# Nanobody changes against an ankyrin repeat protein

The target is an ankyrin repeat domain-containing protein from Alphaproteobacteria, possibly one domain of it.

Target sequence: MATTSSTASPQLPQAFIAAAKAGDTDTIRRMLDSGFTAINHVEPQTGFTALHYAAARNARGVLKLLLATGACDYSLRDRQGRTAARLAVEVADNPAAGRLLYDKLHAQHPQAEPTTGDEQGLRAAPQQRRR

Starting nanobody, numbered sequentially along the chain: EVQLVESGGGLVQTGDSLRLSCAASGSTRIFPLMAWFRQAPGKQRELVARVSILGTTKYADFAKVRFTISRDTAKQTVYLQMSSLRPEDTAVYYCAVGRNGRDYWGQGTQVTVSS

Everything said here about binding, structures and outcomes alike, comes from computed predictions rather than measurements.

## The three CDR loops

The first mutant, G98R+R99T in CDR3, ranks far lower than the starting design, which remains the baseline. Both original residues only graze target T37. T99 still does, while R98 finds no lasting partner. The binder shifts, making new contacts around target D33 but losing a backbone hydrogen bond between its N100 and target T37, along with contacts to target I39 and G70. Glycine allows backbone shapes that arginine disfavors, so the loop may need it, though the two changes cannot be separated here.

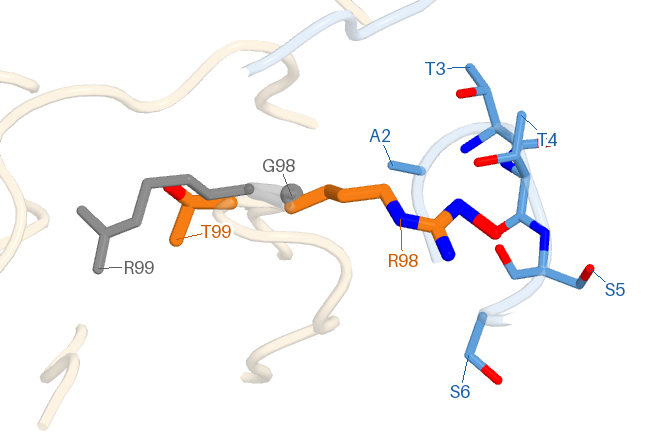
G98R+R99T near target T3 to S6, with the old binder laid onto the new pose, old side chains in gray, new ones in orange and target residues in blue. Dashes in these pictures mark polar contacts in a single prediction; the text counts only contacts that most of the models share.

With P32A+L33Y in CDR1, predicted affinity falls sharply. In the baseline, binder P32 rests against target T37 and I39, and binder L33 against target G35. The smaller A32 reaches only G35, and Y33 holds no consistent contact. The pose moves, and binder N100 and G101 both lose their hydrogen bonds to target T37. The compact, nonpolar proline and leucine probably seat the binder on this target loop in a way that supports CDR3 too.

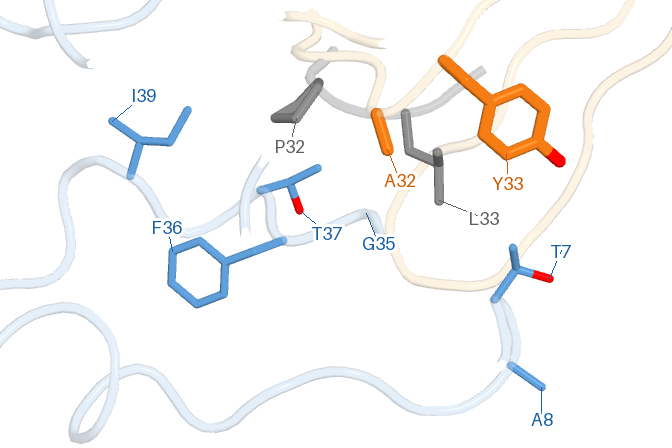
P32A+L33Y beside target G35, F36, T37 and I39.

I30L+I53R is also far inferior by the score. Binder I30, in CDR1, normally touches target G70, and I53, in CDR2, nestles among target L32, I39 and T69. The mutant cannot be placed on the target with confidence. Putting a long, charged arginine into that largely hydrophobic patch is a plausible cause, although the leucine may contribute.

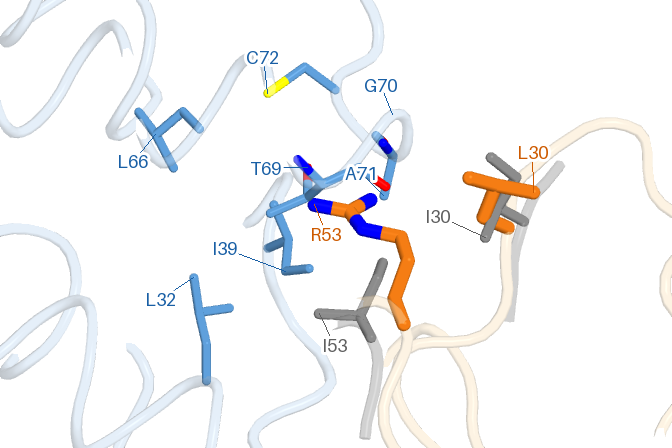
I30L+I53R laid onto the earlier design's pose, with target L32, I39, T69 and G70.

## Around target D73, S34 and the N-terminal segment

R29N, in CDR1, is expected to hurt binding. Binder R29 lies against target D73 and forms a salt bridge with it. Asparagine is shorter and uncharged, and it settles on no target residue. The likely cost is giving up a contact with nothing to replace it.

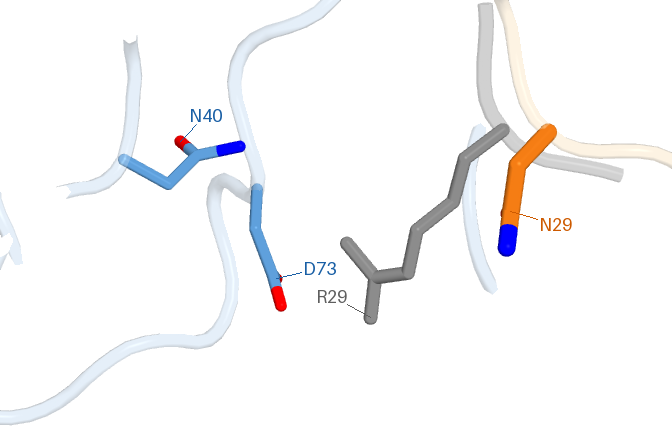
R29N with target D73 and N40.

The mutant R50N+D103T ranks lower as well. Binder R50, in CDR2, lightly brushes target D33, S34 and G35, and N50 loses even that. At CDR3 position 103, neither aspartate nor threonine engages the target steadily. The pose shifts, but such faint contacts do little to explain why, or which change is responsible.

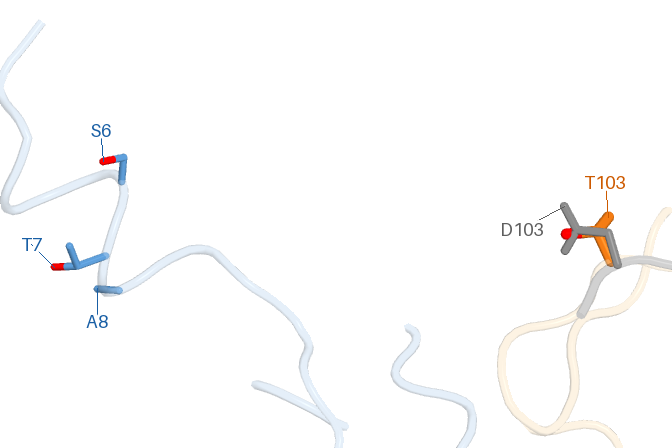
D103T near target S6, T7 and A8.

Predicted affinity rises with R29V+I53V, which becomes the baseline. Binder V29 gives up the salt bridge but sits against both target A71 and D73. V53, one carbon smaller than isoleucine, keeps only the contact with target T69, and binder S52 leaves target D33. Meanwhile, binder I30 gains a backbone-to-backbone hydrogen bond with target G70. The two compact side chains may let CDR1 settle closer to that target loop, though neither can be credited alone. The salt bridge is evidently dispensable in this combination.

In this new baseline, binder R50 also hydrogen-bonds to the backbone of target S34, and binder D103 reaches the target's N-terminal segment.

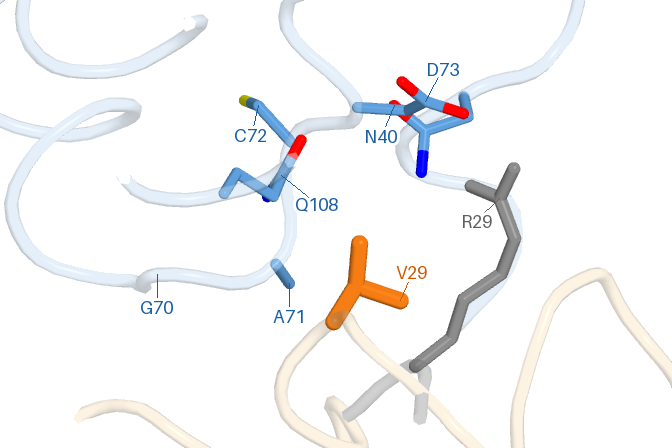
R29V beside the target loop from G70 to D73.

D103Y leaves predicted affinity about level and is not carried forward. Binder D103 touches target S6 and T7 and makes hydrogen bonds to T7, including its backbone. Tyrosine keeps none of this, and binder L33 also parts from T7. Elsewhere, binder T28 gains contact with target Q108 and a hydrogen bond to its backbone. Either that compensates, or the bonds to the N-terminal segment are worth little.

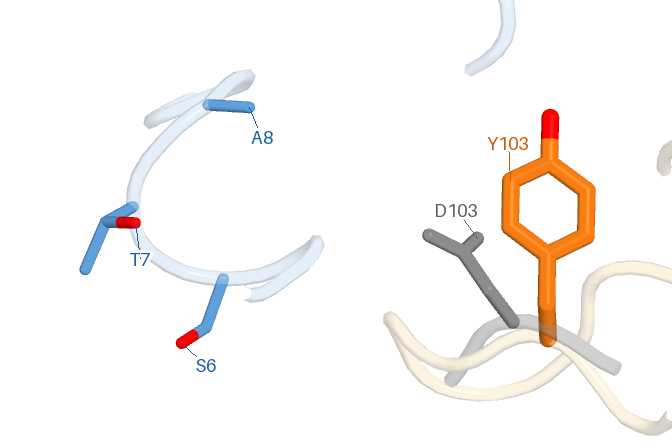
D103Y with target S6, T7 and A8.

V29P+R50K is inferior to the baseline by the score. Binder P29 meets target A71 and D73 just as valine does, but K50 only skims target S34, without arginine's hydrogen bond. Binder S52 and V53 regain contacts with target D33 and L32, respectively, while the backbone bond from binder I30 to target G70 disappears. Proline's ring restricts the backbone and could pull its neighbor out of alignment, but the lysine may share the blame.

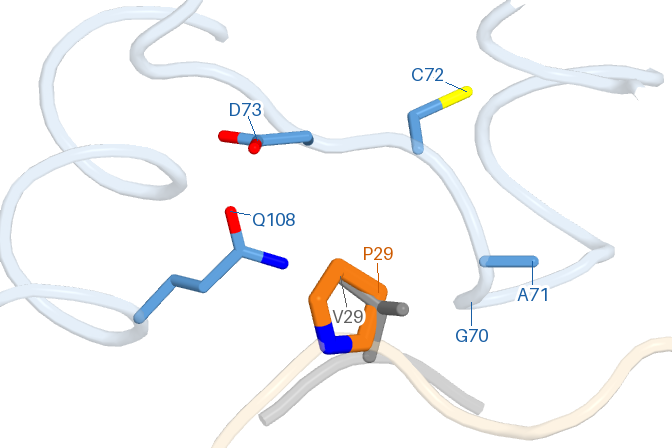
V29P beside target G70 to D73.

## The central contacts and their neighbors

L33K+D103I is expected to hurt binding badly. Baseline L33 lies among target T7, G35 and T37, and binder D103 bonds to target T7, but the mutant has no reliable docking position. Since losing aspartate was tolerated in D103Y, suspicion falls more on the lysine. It brings a charge to a site where leucine's neighbors offer no opposite charge.

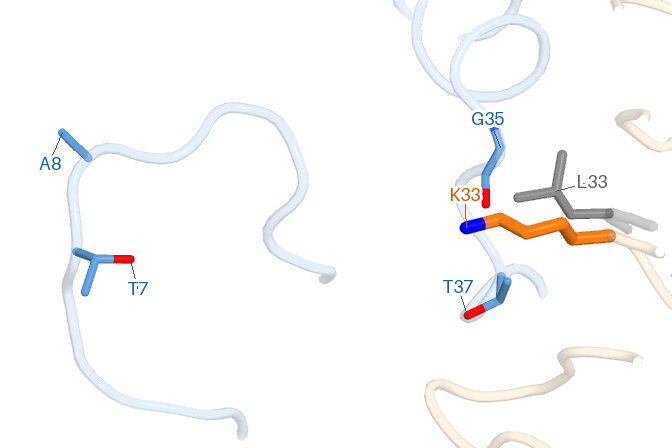
L33K with target T7, A8, G35 and T37.

Predicted affinity falls steeply for V53M+L54R, two adjacent changes in CDR2. In the baseline, V53 leans on target T69, and L54 covers target L32 and L65, all on helices. Again the prediction fails to settle on a pose. Arginine is a poor chemical match for two leucines, and methionine may be too long for the space beside it. As with I30L+I53R, adding a charge to this nonpolar tip accompanies a large loss.

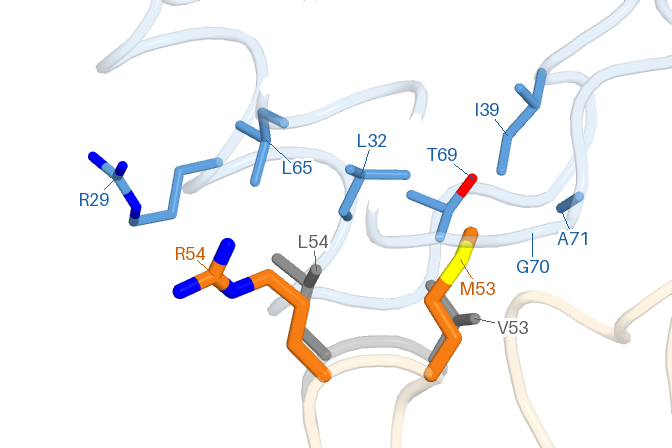
V53M+L54R laid onto the earlier design's pose, with target L32, L65 and T69.

The single change V97H, at the base of CDR3, ranks far lower. Valine and histidine both make only glancing contact with target T7, so the local contacts do not explain the drop. Farther away, binder V53 picks up target L32, and binder I30 loses its backbone bond to target G70. The larger, more polar ring may disturb how the binder's own loops fit together.

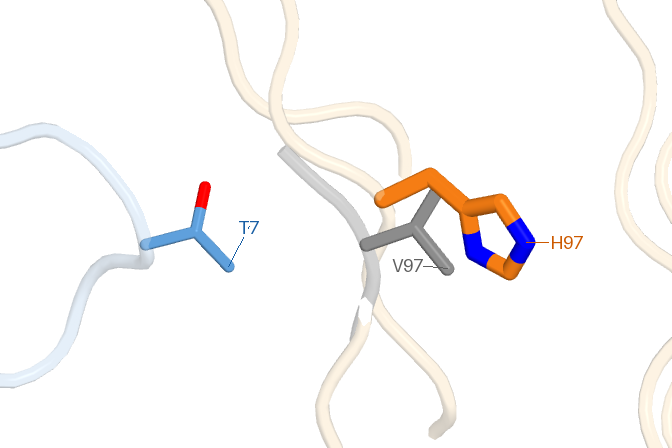
V97H near target T7.

R50W ranks about even with the baseline, which stays in place. Tryptophan trades arginine's hydrogen bond to target S34 for contact of its broad ring with target S34 and G35. Binder D103 loses its contact with target S6 and its hydrogen bonds to T7, while binder T28 again bonds to the backbone of target Q108. These exchanges appear to cancel, so position 50 seems able to use either polar or aromatic contact.

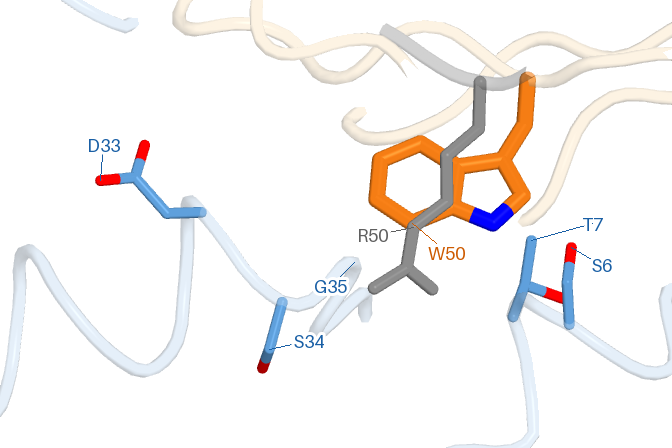
R50W with target D33, S34 and G35, along with S6 and T7.

## Beside target G70 and T37

With I30K, predicted affinity falls. Lysine keeps both the contact with target G70 and the backbone bond to it. Binder T28 even gains a hydrogen bond to target Q108, and binder P32 reaches target A71. The contacts therefore do not account for the result. One possibility is that a long, charged side chain is costly to hold against this turn in the target.

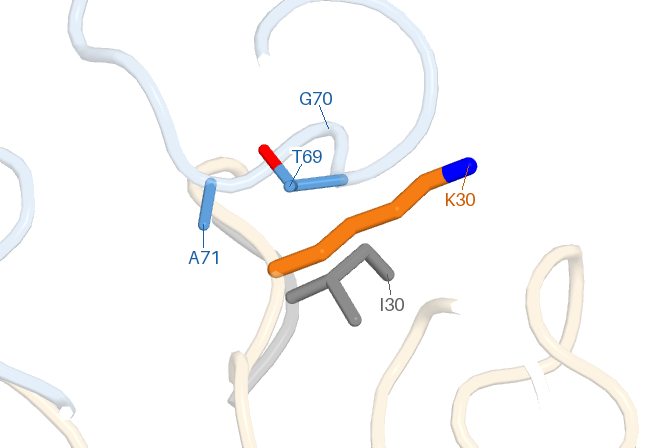
I30K beside target T69, G70 and A71.

I30N+N100Q is superior by the score and becomes the baseline. Binder N30 preserves both interactions with target G70 and adds a hydrogen bond to the backbone of target T69. In CDR3, Q100 retains the backbone bond to target T37. One carbon longer than asparagine, it also lies along target A38 and N40 and hydrogen-bonds to the backbone of I39 and N40. Neutral amides can both donate and accept hydrogen bonds, which suits exposed backbone groups. Each change adds contacts, but their separate contributions are unknown.

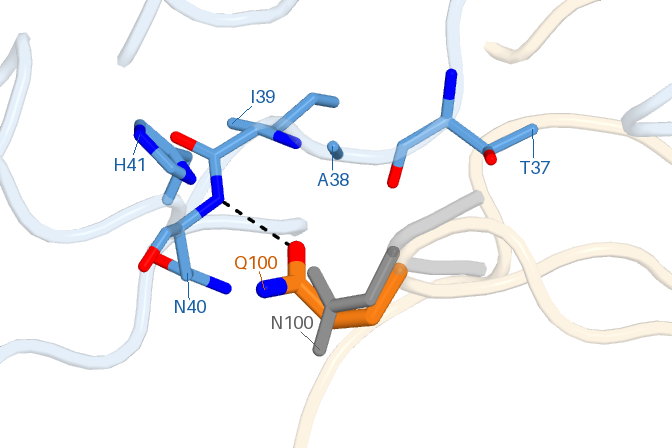
N100Q along the target loop from T37 to H41.

R99L, in CDR3, is expected to help and is kept. Arginine and leucine alike make only marginal contact with target T37, so no new interaction explains the gain. Removing a charge or steadying the loop could be involved. Since arginine is not needed here, G98R looks the likelier source of trouble in G98R+R99T, although threonine was never tried alone.

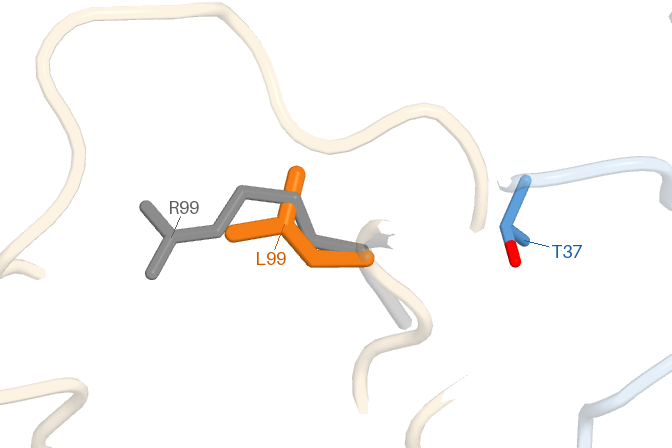
R99L near target T37.

## The whole interface

The best design carries R29V+I30N+I53V+R99L+N100Q. It ranks far higher than the starting nanobody, and its interface is predicted with confidence.

Final sequence: EVQLVESGGGLVQTGDSLRLSCAASGSTVNFPLMAWFRQAPGKQRELVARVSVLGTTKYADFAKVRFTISRDTAKQTVYLQMSSLRPEDTAVYYCAVGLQGRDYWGQGTQVTVSS

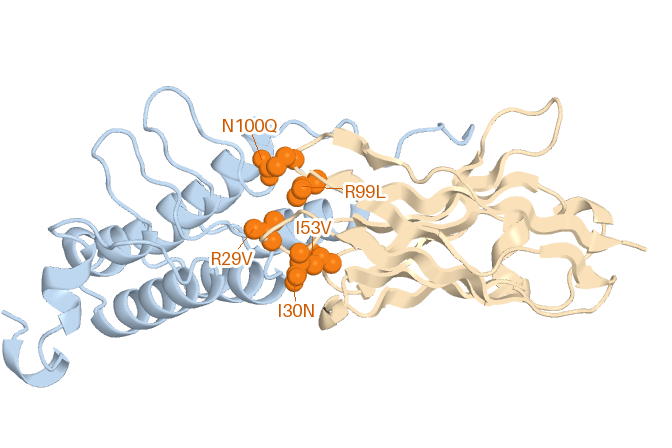
The final complex, with the target in pale blue, the binder in pale orange and the side chains that differ from the start as orange spheres.

The predictions favor a binder that combines compact nonpolar contacts with hydrogen bonds to the target's backbone. On the target loop from G35 to N40, they favor binder P32 and L33 for close fit, with Q100 and G101 supplying hydrogen bonds. Around target T69 to D73, they favor a small hydrophobic residue at binder position 29 and a short amide at 30, with the backbone bond to G70 intact. Against the target's helices, binder V53 and L54 provide nonpolar cover for T69, L32 and L65, while binder T56 hydrogen-bonds to target D33.

The target's N-terminal segment meets binder F37, W105 and D103, but position 103 also tolerates tyrosine, just as position 50 tolerates tryptophan. In CDR3, the predictions favor leucine at 99 and keeping V97 and G98, even though all three have little direct contact with the target.

They argue against histidine at binder position 97, lysine at 30 and asparagine at 29. With less certainty, because these changes came in pairs, they also disfavor proline at 29, alanine at 32, tyrosine at 33, and long, positively charged side chains at 33, 53, 54 and 98.